# Fitting a nanobody to the tryptophan synthase alpha chain

The site in question poses a problem of mixed chemistry. Its strands carry largely hydrophobic side chains, while the loops and helices around them set aspartates and glutamates among prolines, tyrosines and aliphatic residues. A binder has to cover nonpolar surface without stranding charged groups that would otherwise sit comfortably in water.

The target is the tryptophan synthase alpha chain from Bacillales, and the binder is a nanobody of 121 residues. All structures and changes in binding described here are a computational model's predictions, not experimental observations.

Target sequence: MNRIEQTFSILQSNNKKAFIPYILAGDGGLNSLVDRLSILERFGASAIEVGVPFSDPVADGPTIQQAGLRALQNGTTLKGIIAELEKAREIISIPILLMTYLNPIYSYGIDKFVHDIRSAGVDGCIIPDLPIEEEEIITPQLEEAQIELIRLVTLTTPLERVKTISSKGRGFLYTVTVKGITGVRNEYDAKLQQFLKTVKEISPIPVMAGFGISTKEQMAELTEYCDGVIVGSKIVDLFAQNGLSEMEELMSSFKQETKLV

Starting nanobody: QVQLVESGGGLVQAGDSLRLSCAASGLTLSRFTLGWFRQAPGREREFVASISWGGGTTYGTDSVKGRFAISRDNAKNTMYLQMNSLKPEDTAVYYCAAERFGPSLELTIYWGQGTQVTVSS

Computed backbone of the complex, before any changes:
């Protein structure tokens, strides 16, 4: 039983919801990564998503884009990130999820990448540009290393495809925000709640809501329809502003005894 | 400025074929998952077909599968939907879309303006 499955098993047995913060590795310098992971665990994170810097300006909002620029200016590399995660595993007991695009993995070498993240104690991968049809590029290696591939769905994912994706899924199912730029009016509140309810009824694995969540009230509302929340931009912004007290308060309702065994 | 522009729609008879095109400007489609959606009057937008950057395809319903074929031409920065054996139930506004996740795991979707396909019996 890996750390991800163990974490959700404990949360479900206690009727609790998960909080998964996202941070971008190298934002604030790579030498701050272990400290930031430790802070998030102490504040009640159920697992932590660690992003690899990427500078595609058409794909990100301003908060994450600026964090990526700061990380790249600090000279952050995937090899360096993995080395810091190995150090972090000596003091961090909760699951660590690495989020990266395919190109950095290819540059690293797929077999070497999977071996090194396993050795560093990474429990799962999120690879946003890897659709279900192309998963075999890396799934044999991930499965052999017992690293979970976290799969994604959105409001635009057809229900039949949600069924297919969730039935193959391990760990949890990541429901992500849709950001339309042209030609489509966005209506989030009612459609999002209905989508989460439907996905939760279909999915055999925990369902996480990954949206631009910034308040405890939003989290309480969304967790009525899913198993937890993933919070990115607000956490990134709070670290940049040294807003640790606000961060602790934001996360306070998710704090629990986190001994996994 | 990102634009997706559909063309090739129109009025046809049942049994006819149409080929829809969607040309992009302001972005390079090669790294996107591309898709076609349709919306009939009074109905919600429904998924028709998608094609990944690696060429893998997915179709929305069995009635579309086998009759419709999605394709992409990265050199022309264009995607296509070949629609064969058209039925009146295929009447809808057809939208192309291009989607990609950013590092923050926010899905960015660019939508076309839509092209009308009308199939008369």
């Amino acid at each position: 039983m890996n750390r991800i499955e163990q974490t959700f098993s404990i949360l479900q047995s206690n009727n609790k919801k998960a909080f998964i913060p996202y941070i971008l590795a190298g934002d604030g310098g790579l030498n701050s990564l272990v400290d930031r992971l430790s802070i998030l665990e102490r504040f009640g994170a159920s697992a932590i998503e660690v992003g690899v810097p990427f500078s595609d300006p058409v794909a990100d909002g301003p908060t994450i884009q600026q964090a990526g620029l700061r990380a790249l200016q600090n000279g952050t590399t995937l090899k360096g990130i993995i080395a810091e995660l190995e150090k972090a595993r000596e003091i961090i007991s909760i699951p660590i999820l690495l989020m990266t695009y395919l190109n950095p993995i290819y540059s690293y070498g797929i077999d070497k990448f999977v071996h090194d993240i396993r050795s560093a104690g990474v429990d799962g991968c999120i690879i946003p540009d890897l659709p279900i049809e192309e998963e075999e590029i890396i799934t044999p290696q991930l499965e052999e290393a017992q690293i979970e591939l976290i799969r994604l769905v959105t409001l635009t994912t057809p229900l039949e495809r949600v069924k297919t994706i969730s039935s193959k899924g391990r760990g949890f199912l990541y429901t992500v925000t849709v950001k339309g730029i042209t030609g489509v009016r966005n209506e989030y509140d009612a459609k999002l709640q209905q989508f989460l309810k439907t996905v939760k009824e279909i999915s055999p694995i925990p369902v996480m809501a990954g949206f631009g969540i910034s308040t405890k009230e939003q989290m309480a509302e969304l967790t009525e329809y899913c198993d937890g929340v993933i919070v990115g931009s607000k956490i990134v912004d709070l670290f940049a502003q040294n807003g640790l007290s606000e961060m602790e308060e934001l996360m306070s309702s998710f704090k629990q005894e986190t001994k996994l065994v | 400025q990102v634009q997706l522009v559909e063309s090739g729609g129109g009025l046809v008879q049942a049994g006819d074929s149409l080929r829809l095109s969607c040309a992009a400007s302001g972005l390079t489609l090669s790294r996107f998952t591309l898709g076609w959606f349709r919306q009939a009057p009074g109905r919600e937008r429904e998924f028709v077909a998608s094609i990944s950057w690696g060429g893998g395809t997915t179709y929305g319903t069995d009635s579309v599968k086998g009759r419709f074929a999605i394709s992409r031409d990265n050199a022309k920065n264009t995607m296509y939907l070949q629609m064969n054996s058209l039925k009146p139930e295929d009447t809808a506004v057809y939208y192309c879309a291009a989607e990609r996740f950013g590092p923050s795991l926010e899905l960015t979707i660019y939508w076309g303006q839509g092209t009308q396909v009308t199939v008369s019996s």

Residues are numbered sequentially along each chain, not by an antibody numbering scheme. Each mutant is built on the incumbent, the best design so far, and compared with it. The first incumbent is the starting nanobody, which the model cannot place on the target with confidence.

## G102->W

The first replacement puts tryptophan in place of a glycine in the binder's CDR3. With no reliable starting pose, G102 has no contacts that can be trusted.

The mutant ranks worse, and the starting design remains the incumbent. Its placement is still uncertain, so contacts cannot explain the result. Glycine allows backbone angles and close approaches that larger residues do not, and the loop may need that freedom here.

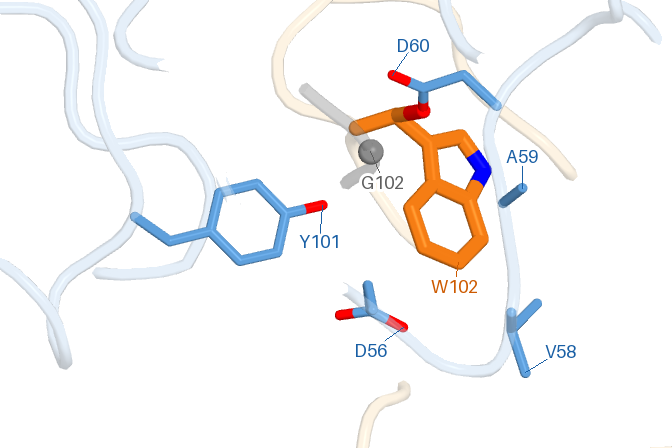
Close-up of G102->W with target D56, V58, A59, D60 and Y101, showing the old side chain in gray, the new one in orange and the target's residues in blue. Here and below, any dashes link polar atoms that lie close in one sampled model; the description keeps to bonds found in a majority of the models.

## G55->R

Binder G55 lies in CDR2 and likewise has no dependable partner on the target. Arginine adds a long side chain with a positive tip.

This mutant scores far above the starting design and becomes the incumbent. The complex now has a credible pose, in which R55 lies against target E134. A positive residue plausibly suits this acidic stretch, which also includes target E133, although the modelled contact is packing rather than a salt bridge.

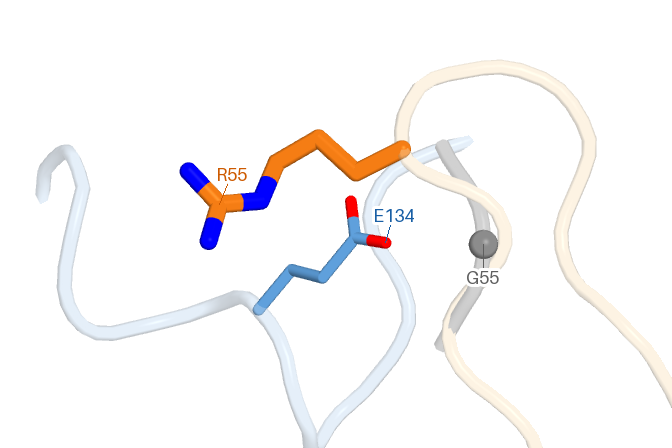
Close-up of G55->R with target E134, the old binder laid onto the new pose.

## E99->I

At the base of CDR3, binder E99 forms a hydrogen bond with target T156. Isoleucine exchanges its carboxylate for a branched hydrocarbon.

The replacement is predicted to impair binding greatly, so E99 stays. The model can no longer settle on a pose. Isoleucine cannot make the side-chain hydrogen bond, but so large an effect suggests that the glutamate may also help support the shape of CDR3.

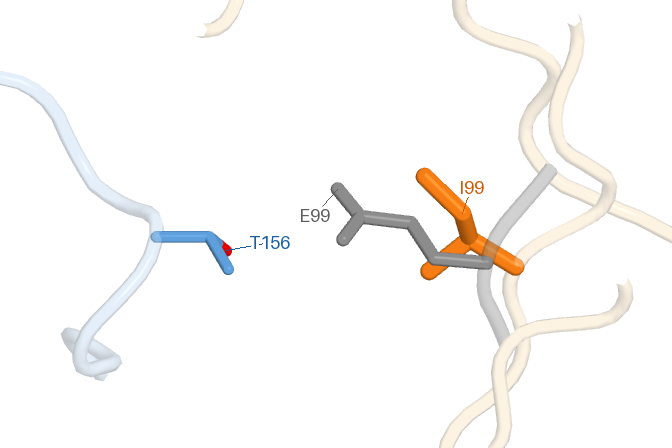
Close-up of E99->I with target T156.

## G102->K

In the incumbent's pose, the backbone of binder G102 is hydrogen-bonded to target Y101. This mutant places a lysine there.

It ranks worse and is set aside. K102 rests against target D60, but the bond to target Y101 is gone, as is a backbone-to-backbone hydrogen bond between binder L107 and target T177. Making room for the lysine probably shifts the loop, and a nearby acid does not repay the cost. Together with the tryptophan result, this suggests that the position has little room for a large side chain.

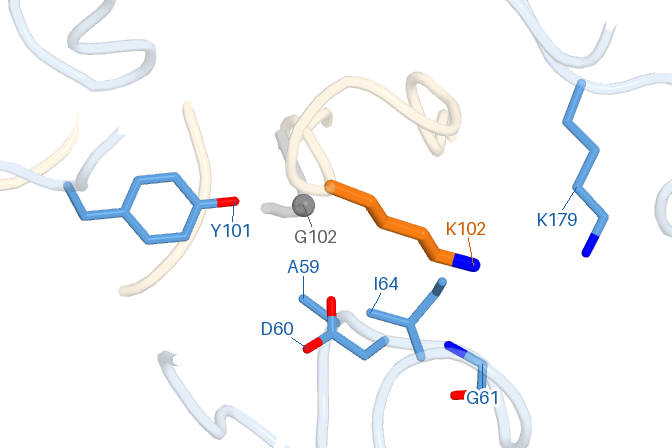
Close-up of G102->K with target A59, D60, G61, I64, Y101 and K179.

## G54->F

Binder G54, next to the new arginine in CDR2, makes no consistent contact with the target. Phenylalanine gives it a large nonpolar ring.

The mutant scores above the incumbent and takes its place. The ring settles against target L102, Y106, P131, E134 and I137, a mostly hydrophobic patch, and covering that patch is the likely source of the gain. Nearby, binder W53 now touches target L102, and the backbone of binder T57 bonds to target E134.

The gain comes despite the loss of hydrogen bonds from binder E99 to target T156 and from the binder F101 backbone to target Y101. The E99 bond alone is therefore unlikely to explain the earlier isoleucine result.

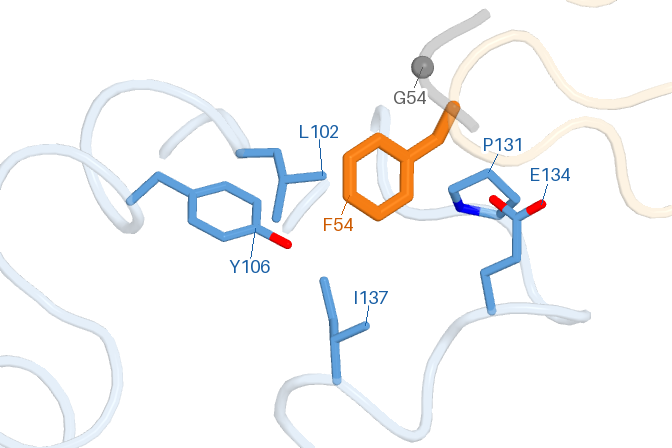
Close-up of G54->F with target L102, Y106, P131, E134 and I137.

## F101->Y

Binder F101, in CDR3, sits against the nonpolar target residues P128, L152 and V176. Tyrosine keeps the ring and adds a hydroxyl.

The two designs rank about the same, and the incumbent keeps its phenylalanine. The tyrosine holds the same packing and also touches target Y101. The ring seems to do the same job in both, with the hydroxyl tolerated but unrewarded.

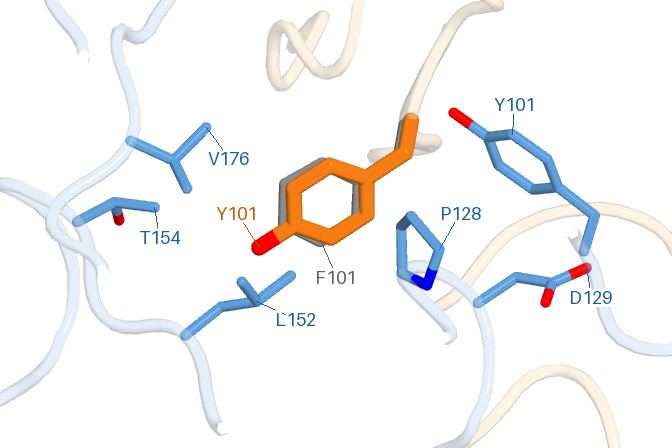
Close-up of F101->Y with target Y101, P128, D129, L152, T154 and V176.

## P103->F

Further along CDR3, binder P103 leans on target D60. Phenylalanine is larger and lifts the restraint that proline places on the backbone.

The model predicts that this impairs binding, and P103 is retained. The new ring reaches target P53, F54, P57 and I64, while the binder's own F54 loses touch with target Y106. Extra hydrophobic contact is thus no guarantee of a better design. The proline may hold a useful turn, or the ring may nudge the whole binder out of position.

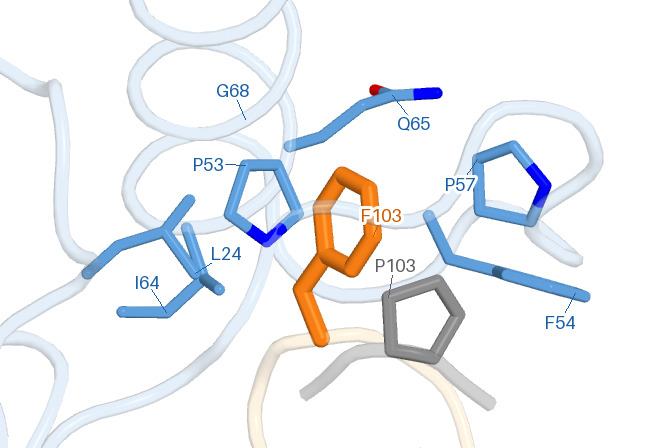
Close-up of P103->F with target L24, P53, F54, P57, I64, Q65 and G68.

## R55->M

Binder R55 packs against target E134 and also bonds to it through the backbone. Methionine is similarly long and flexible, but uncharged.

This mutant scores below the incumbent, so arginine stays. M55 keeps both the packing and the backbone bond, which leaves the contacts unable to account for the difference. A reasonable inference is that arginine's charge matters near this acidic surface, since electrostatic attraction reaches beyond direct contact.

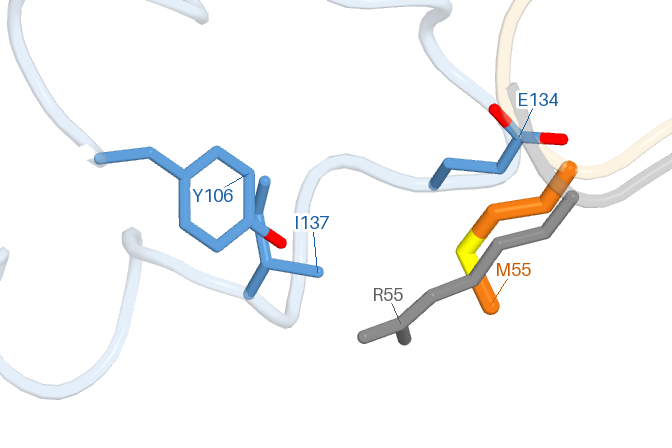
Close-up of R55->M with target Y106, E134 and I137.

## F54->D

The ring of binder F54 covers target L102, Y106, P131, E134 and I137. Aspartate substitutes a short, negative side chain.

The mutant ranks worse and is not carried forward. Binder D54 touches and hydrogen-bonds to target Y106, but it leaves the rest of the patch uncovered and brings its charge close to that of target E134. Binder S52 also loses contact with target P131.

In CDR3, the binder F101 backbone regains its bond to target Y101, and binder L105 meets target I126. These gains apparently cannot offset the lost packing and likely repulsion. Of glycine, aspartate and phenylalanine, only the last has the nonpolar bulk to span this patch.

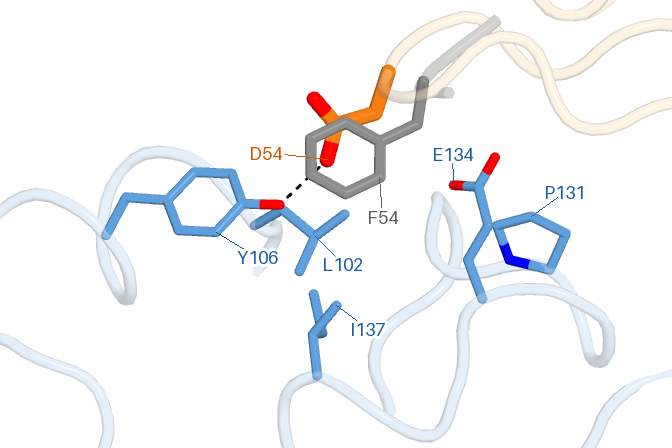
Close-up of F54->D with target L102, Y106, P131, E134 and I137.

## S104->G

Binder S104, in CDR3, lies against target I64. Glycine removes its side chain altogether.

Predicted binding is essentially unchanged, and the incumbent stands. G104 only grazes target D60 and I64, while binder E106 picks up a contact with target K179. Either the serine contributes little, or the new contact makes up for its absence.

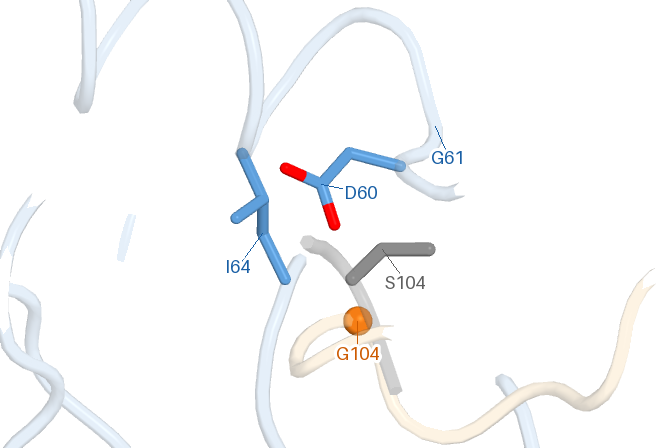
Close-up of S104->G with target D60, G61 and I64.

## W53->L + R55->N + P103->V + L105->Y

This mutant alters both loops. In CDR2, binder W53 contacts target L102 and D129 and bonds to the D129 backbone, while R55 packs on and bonds to target E134. In CDR3, binder P103 touches target D60, and L105 nestles among target P128, L152, Y174 and V176.

The combination ranks far worse, and none of it is kept. No trustworthy pose remains, so the blame cannot be assigned. Losing the arginine and the proline is consistent with the earlier single replacements, but leucine also removes a hydrogen-bond donor at 53, and tyrosine may crowd the space around 105.

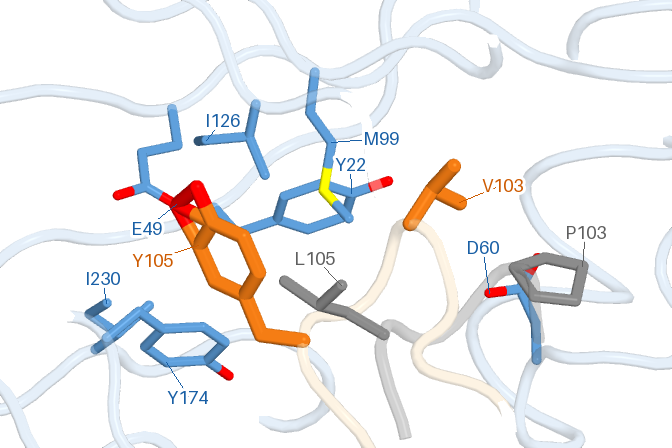
Close-up of L105->Y + P103->V with target Y22, E49, D60, M99, I126, Y174 and I230.

## R55->T + G56->D + G102->A + S104->E

Binder R55 and G56 both bond to target E134 through their backbones, and R55 packs on it too. The binder G102 backbone bonds to target Y101, and binder S104 touches target I64.

Together these replacements score far below the incumbent and are discarded. Yet the local contacts look respectable. Binder T55 packs on and hydrogen-bonds to target E134, A102 keeps the bond to target Y101, and E104 touches target I64 and S233, bonding to the latter. The visible losses are that binder D56 only brushes target E134 and binder S52 leaves target P131.

Charge offers a possible explanation, since the mutant removes a positive residue and adds two negative ones opposite an acidic site. No single replacement can be held responsible.

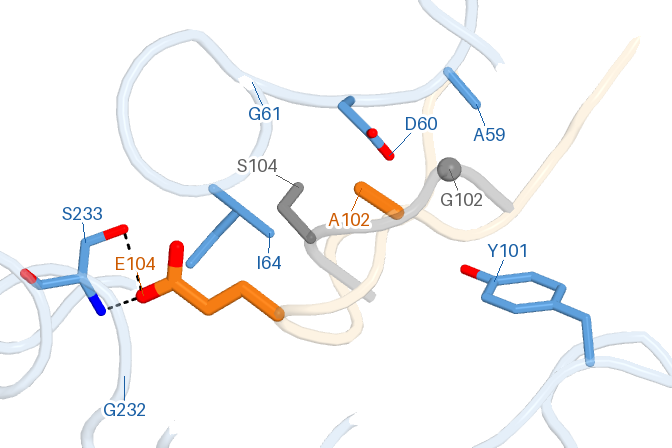
Close-up of S104->E + G102->A with target A59, D60, G61, I64, Y101, G232 and S233.

## W53->R + Y59->W + F101->V + S104->A

In CDR2, binder W53 contacts target L102 and D129 and bonds to the D129 backbone, while binder Y59 bonds to target E160 and lies against R161. In CDR3, binder F101 packs on target P128, L152 and V176, and S104 on target I64.

The set is predicted to improve binding, and all four replacements pass into the new incumbent. Binder R53 forms a salt bridge with target D129, and W59 spreads across target E133, P158, E160 and R161. Binder V101 keeps target P128 and V176 and bonds to target Y101 through its backbone, while A104 stays on target I64.

Elsewhere, binder R55 reaches target I137, R100 meets target Y101, and E99 recovers its bond to target T156. Binder F54 gives up target P131 and E134. The salt bridge and the broader ring are attractive explanations, but neither is tested alone, so the credit belongs to the group.

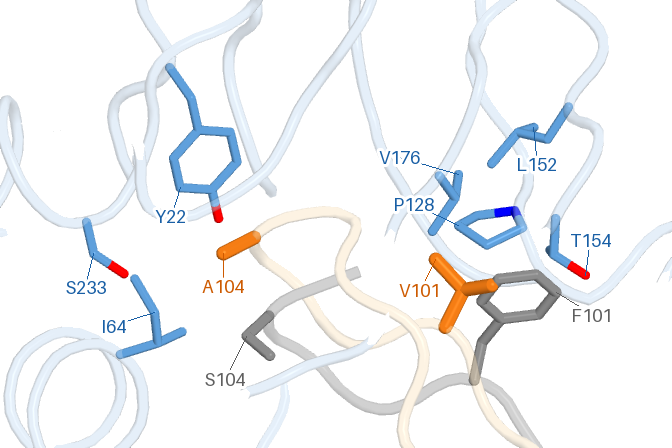
Close-up of F101->V + S104->A with target Y22, I64, P128, L152, T154, V176 and S233.

## V101->Y

Binder V101 touches target P128 and V176, and its backbone bonds to target Y101. Tyrosine returns a ring to this position.

The mutant scores level with the incumbent, which keeps valine. The tyrosine preserves those contacts and extends to target L152 and T154. Binder A104 gains target Y22 and binder Y110 gains target I181, but the bond from binder E99 to target T156 and the contact of binder L105 with target E49 disappear.

These changes may simply cancel. Since tyrosine matches both phenylalanine and valine here, the valine is unlikely to be the main source of the preceding gain.

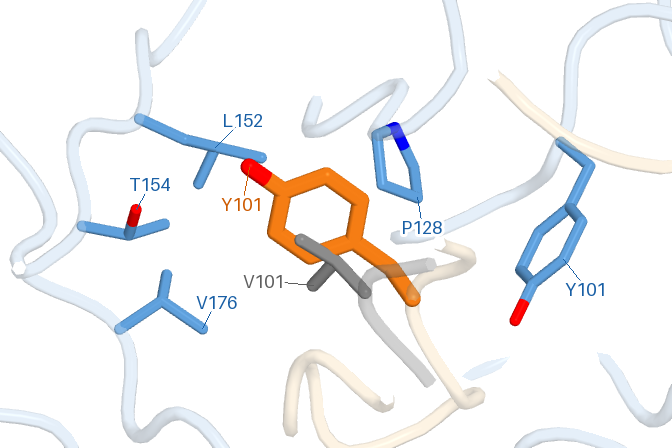
Close-up of V101->Y with target Y101, P128, L152, T154 and V176.

## L27->P

Binder L27 lies in CDR1 and has no lasting contact with the target. Proline constrains the backbone at this point.

The ranking hardly moves, and leucine is retained. P27 makes no steady contact either, so the position probably lies outside the working interface.

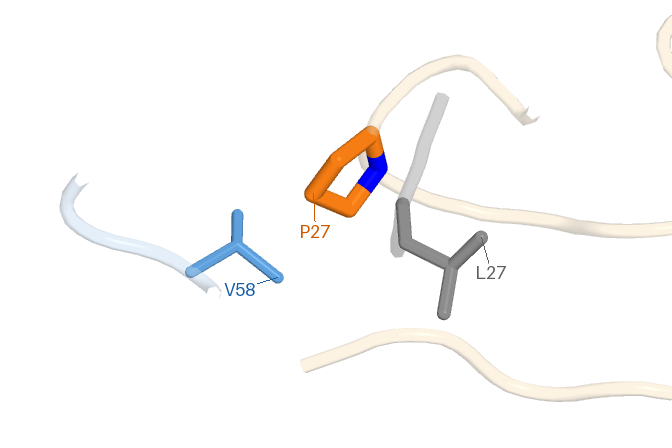
Close-up of L27->P with target V58.

## E106->M

Binder E106, in CDR3, rests against target K179. Methionine offers similar length without the negative charge.

This mutant ranks alongside the incumbent and does not displace it. M106 lies against the same lysine, which suggests that the contact depends little on charge. Binder P103 trades target I64 for target Y101, and binder R31 loses its salt bridge with target D56, with no clear net effect.

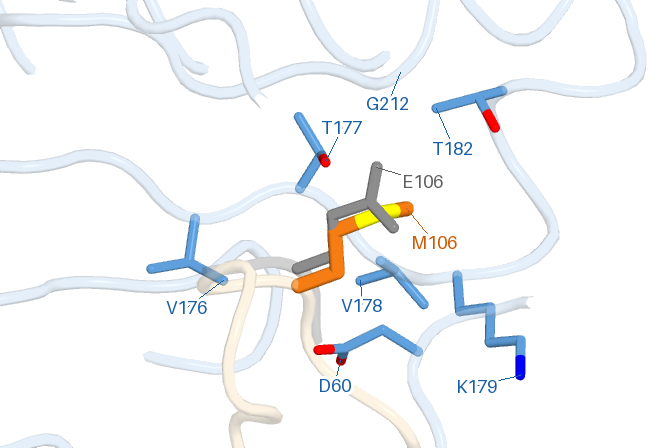
Close-up of E106->M with target D60, V176, T177, V178, K179, T182 and G212.

## The final design

The best design carries W53->R + G54->F + G55->R + Y59->W + F101->V + S104->A. It ranks far better than the starting nanobody, and its interface is predicted with confidence.

Final nanobody: QVQLVESGGGLVQAGDSLRLSCAASGLTLSRFTLGWFRQAPGREREFVASISRFRGTTWGTDSVKGRFAISRDNAKNTMYLQMNSLKPEDTAVYYCAAERVGPALELTIYWGQGTQVTVSS

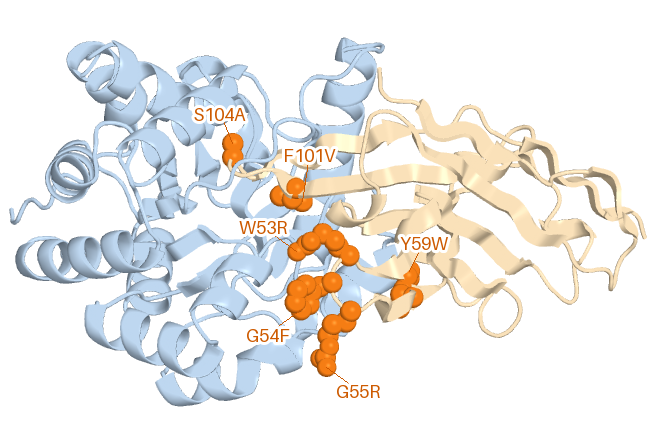
The whole final complex, with the target in pale blue, the binder in pale orange and the side chains that differ from the start as orange spheres.

## What this target wants from a binder

In CDR2, the predictions favor positive charge beside a hydrophobic anchor. The clearest evidence supports arginine at binder 55, against target E134, and phenylalanine at 54, on target L102, Y106 and I137. Binder R53, paired with target D129, and W59, over target P158 and its charged neighbors, are supported only as part of a group. Binder S52 and T57 add hydrogen bonds to target E134.

In CDR3, the predictions favor keeping E99, G102 and P103, probably in part for the loop shape they allow. Backbone bonds tie binder 101 and 102 to target Y101, and binder L107 to target T177 and K179. Binder L105 sits among target M99, I126, P128 and Y174, though it is never varied alone. Also untested are the salt bridges from binder R31 and R100 to target D56, and the framework contacts of binder F37 and F47 with target T156 and P158.

There is more latitude at binder 101, which accepts valine or an aromatic ring, at 104, where small residues serve, and at 27 and 106. The predictions argue against an acid at 54, loss of the arginine at 55, isoleucine at 99, and bulky side chains at 102 or 103, even when these bring new contacts.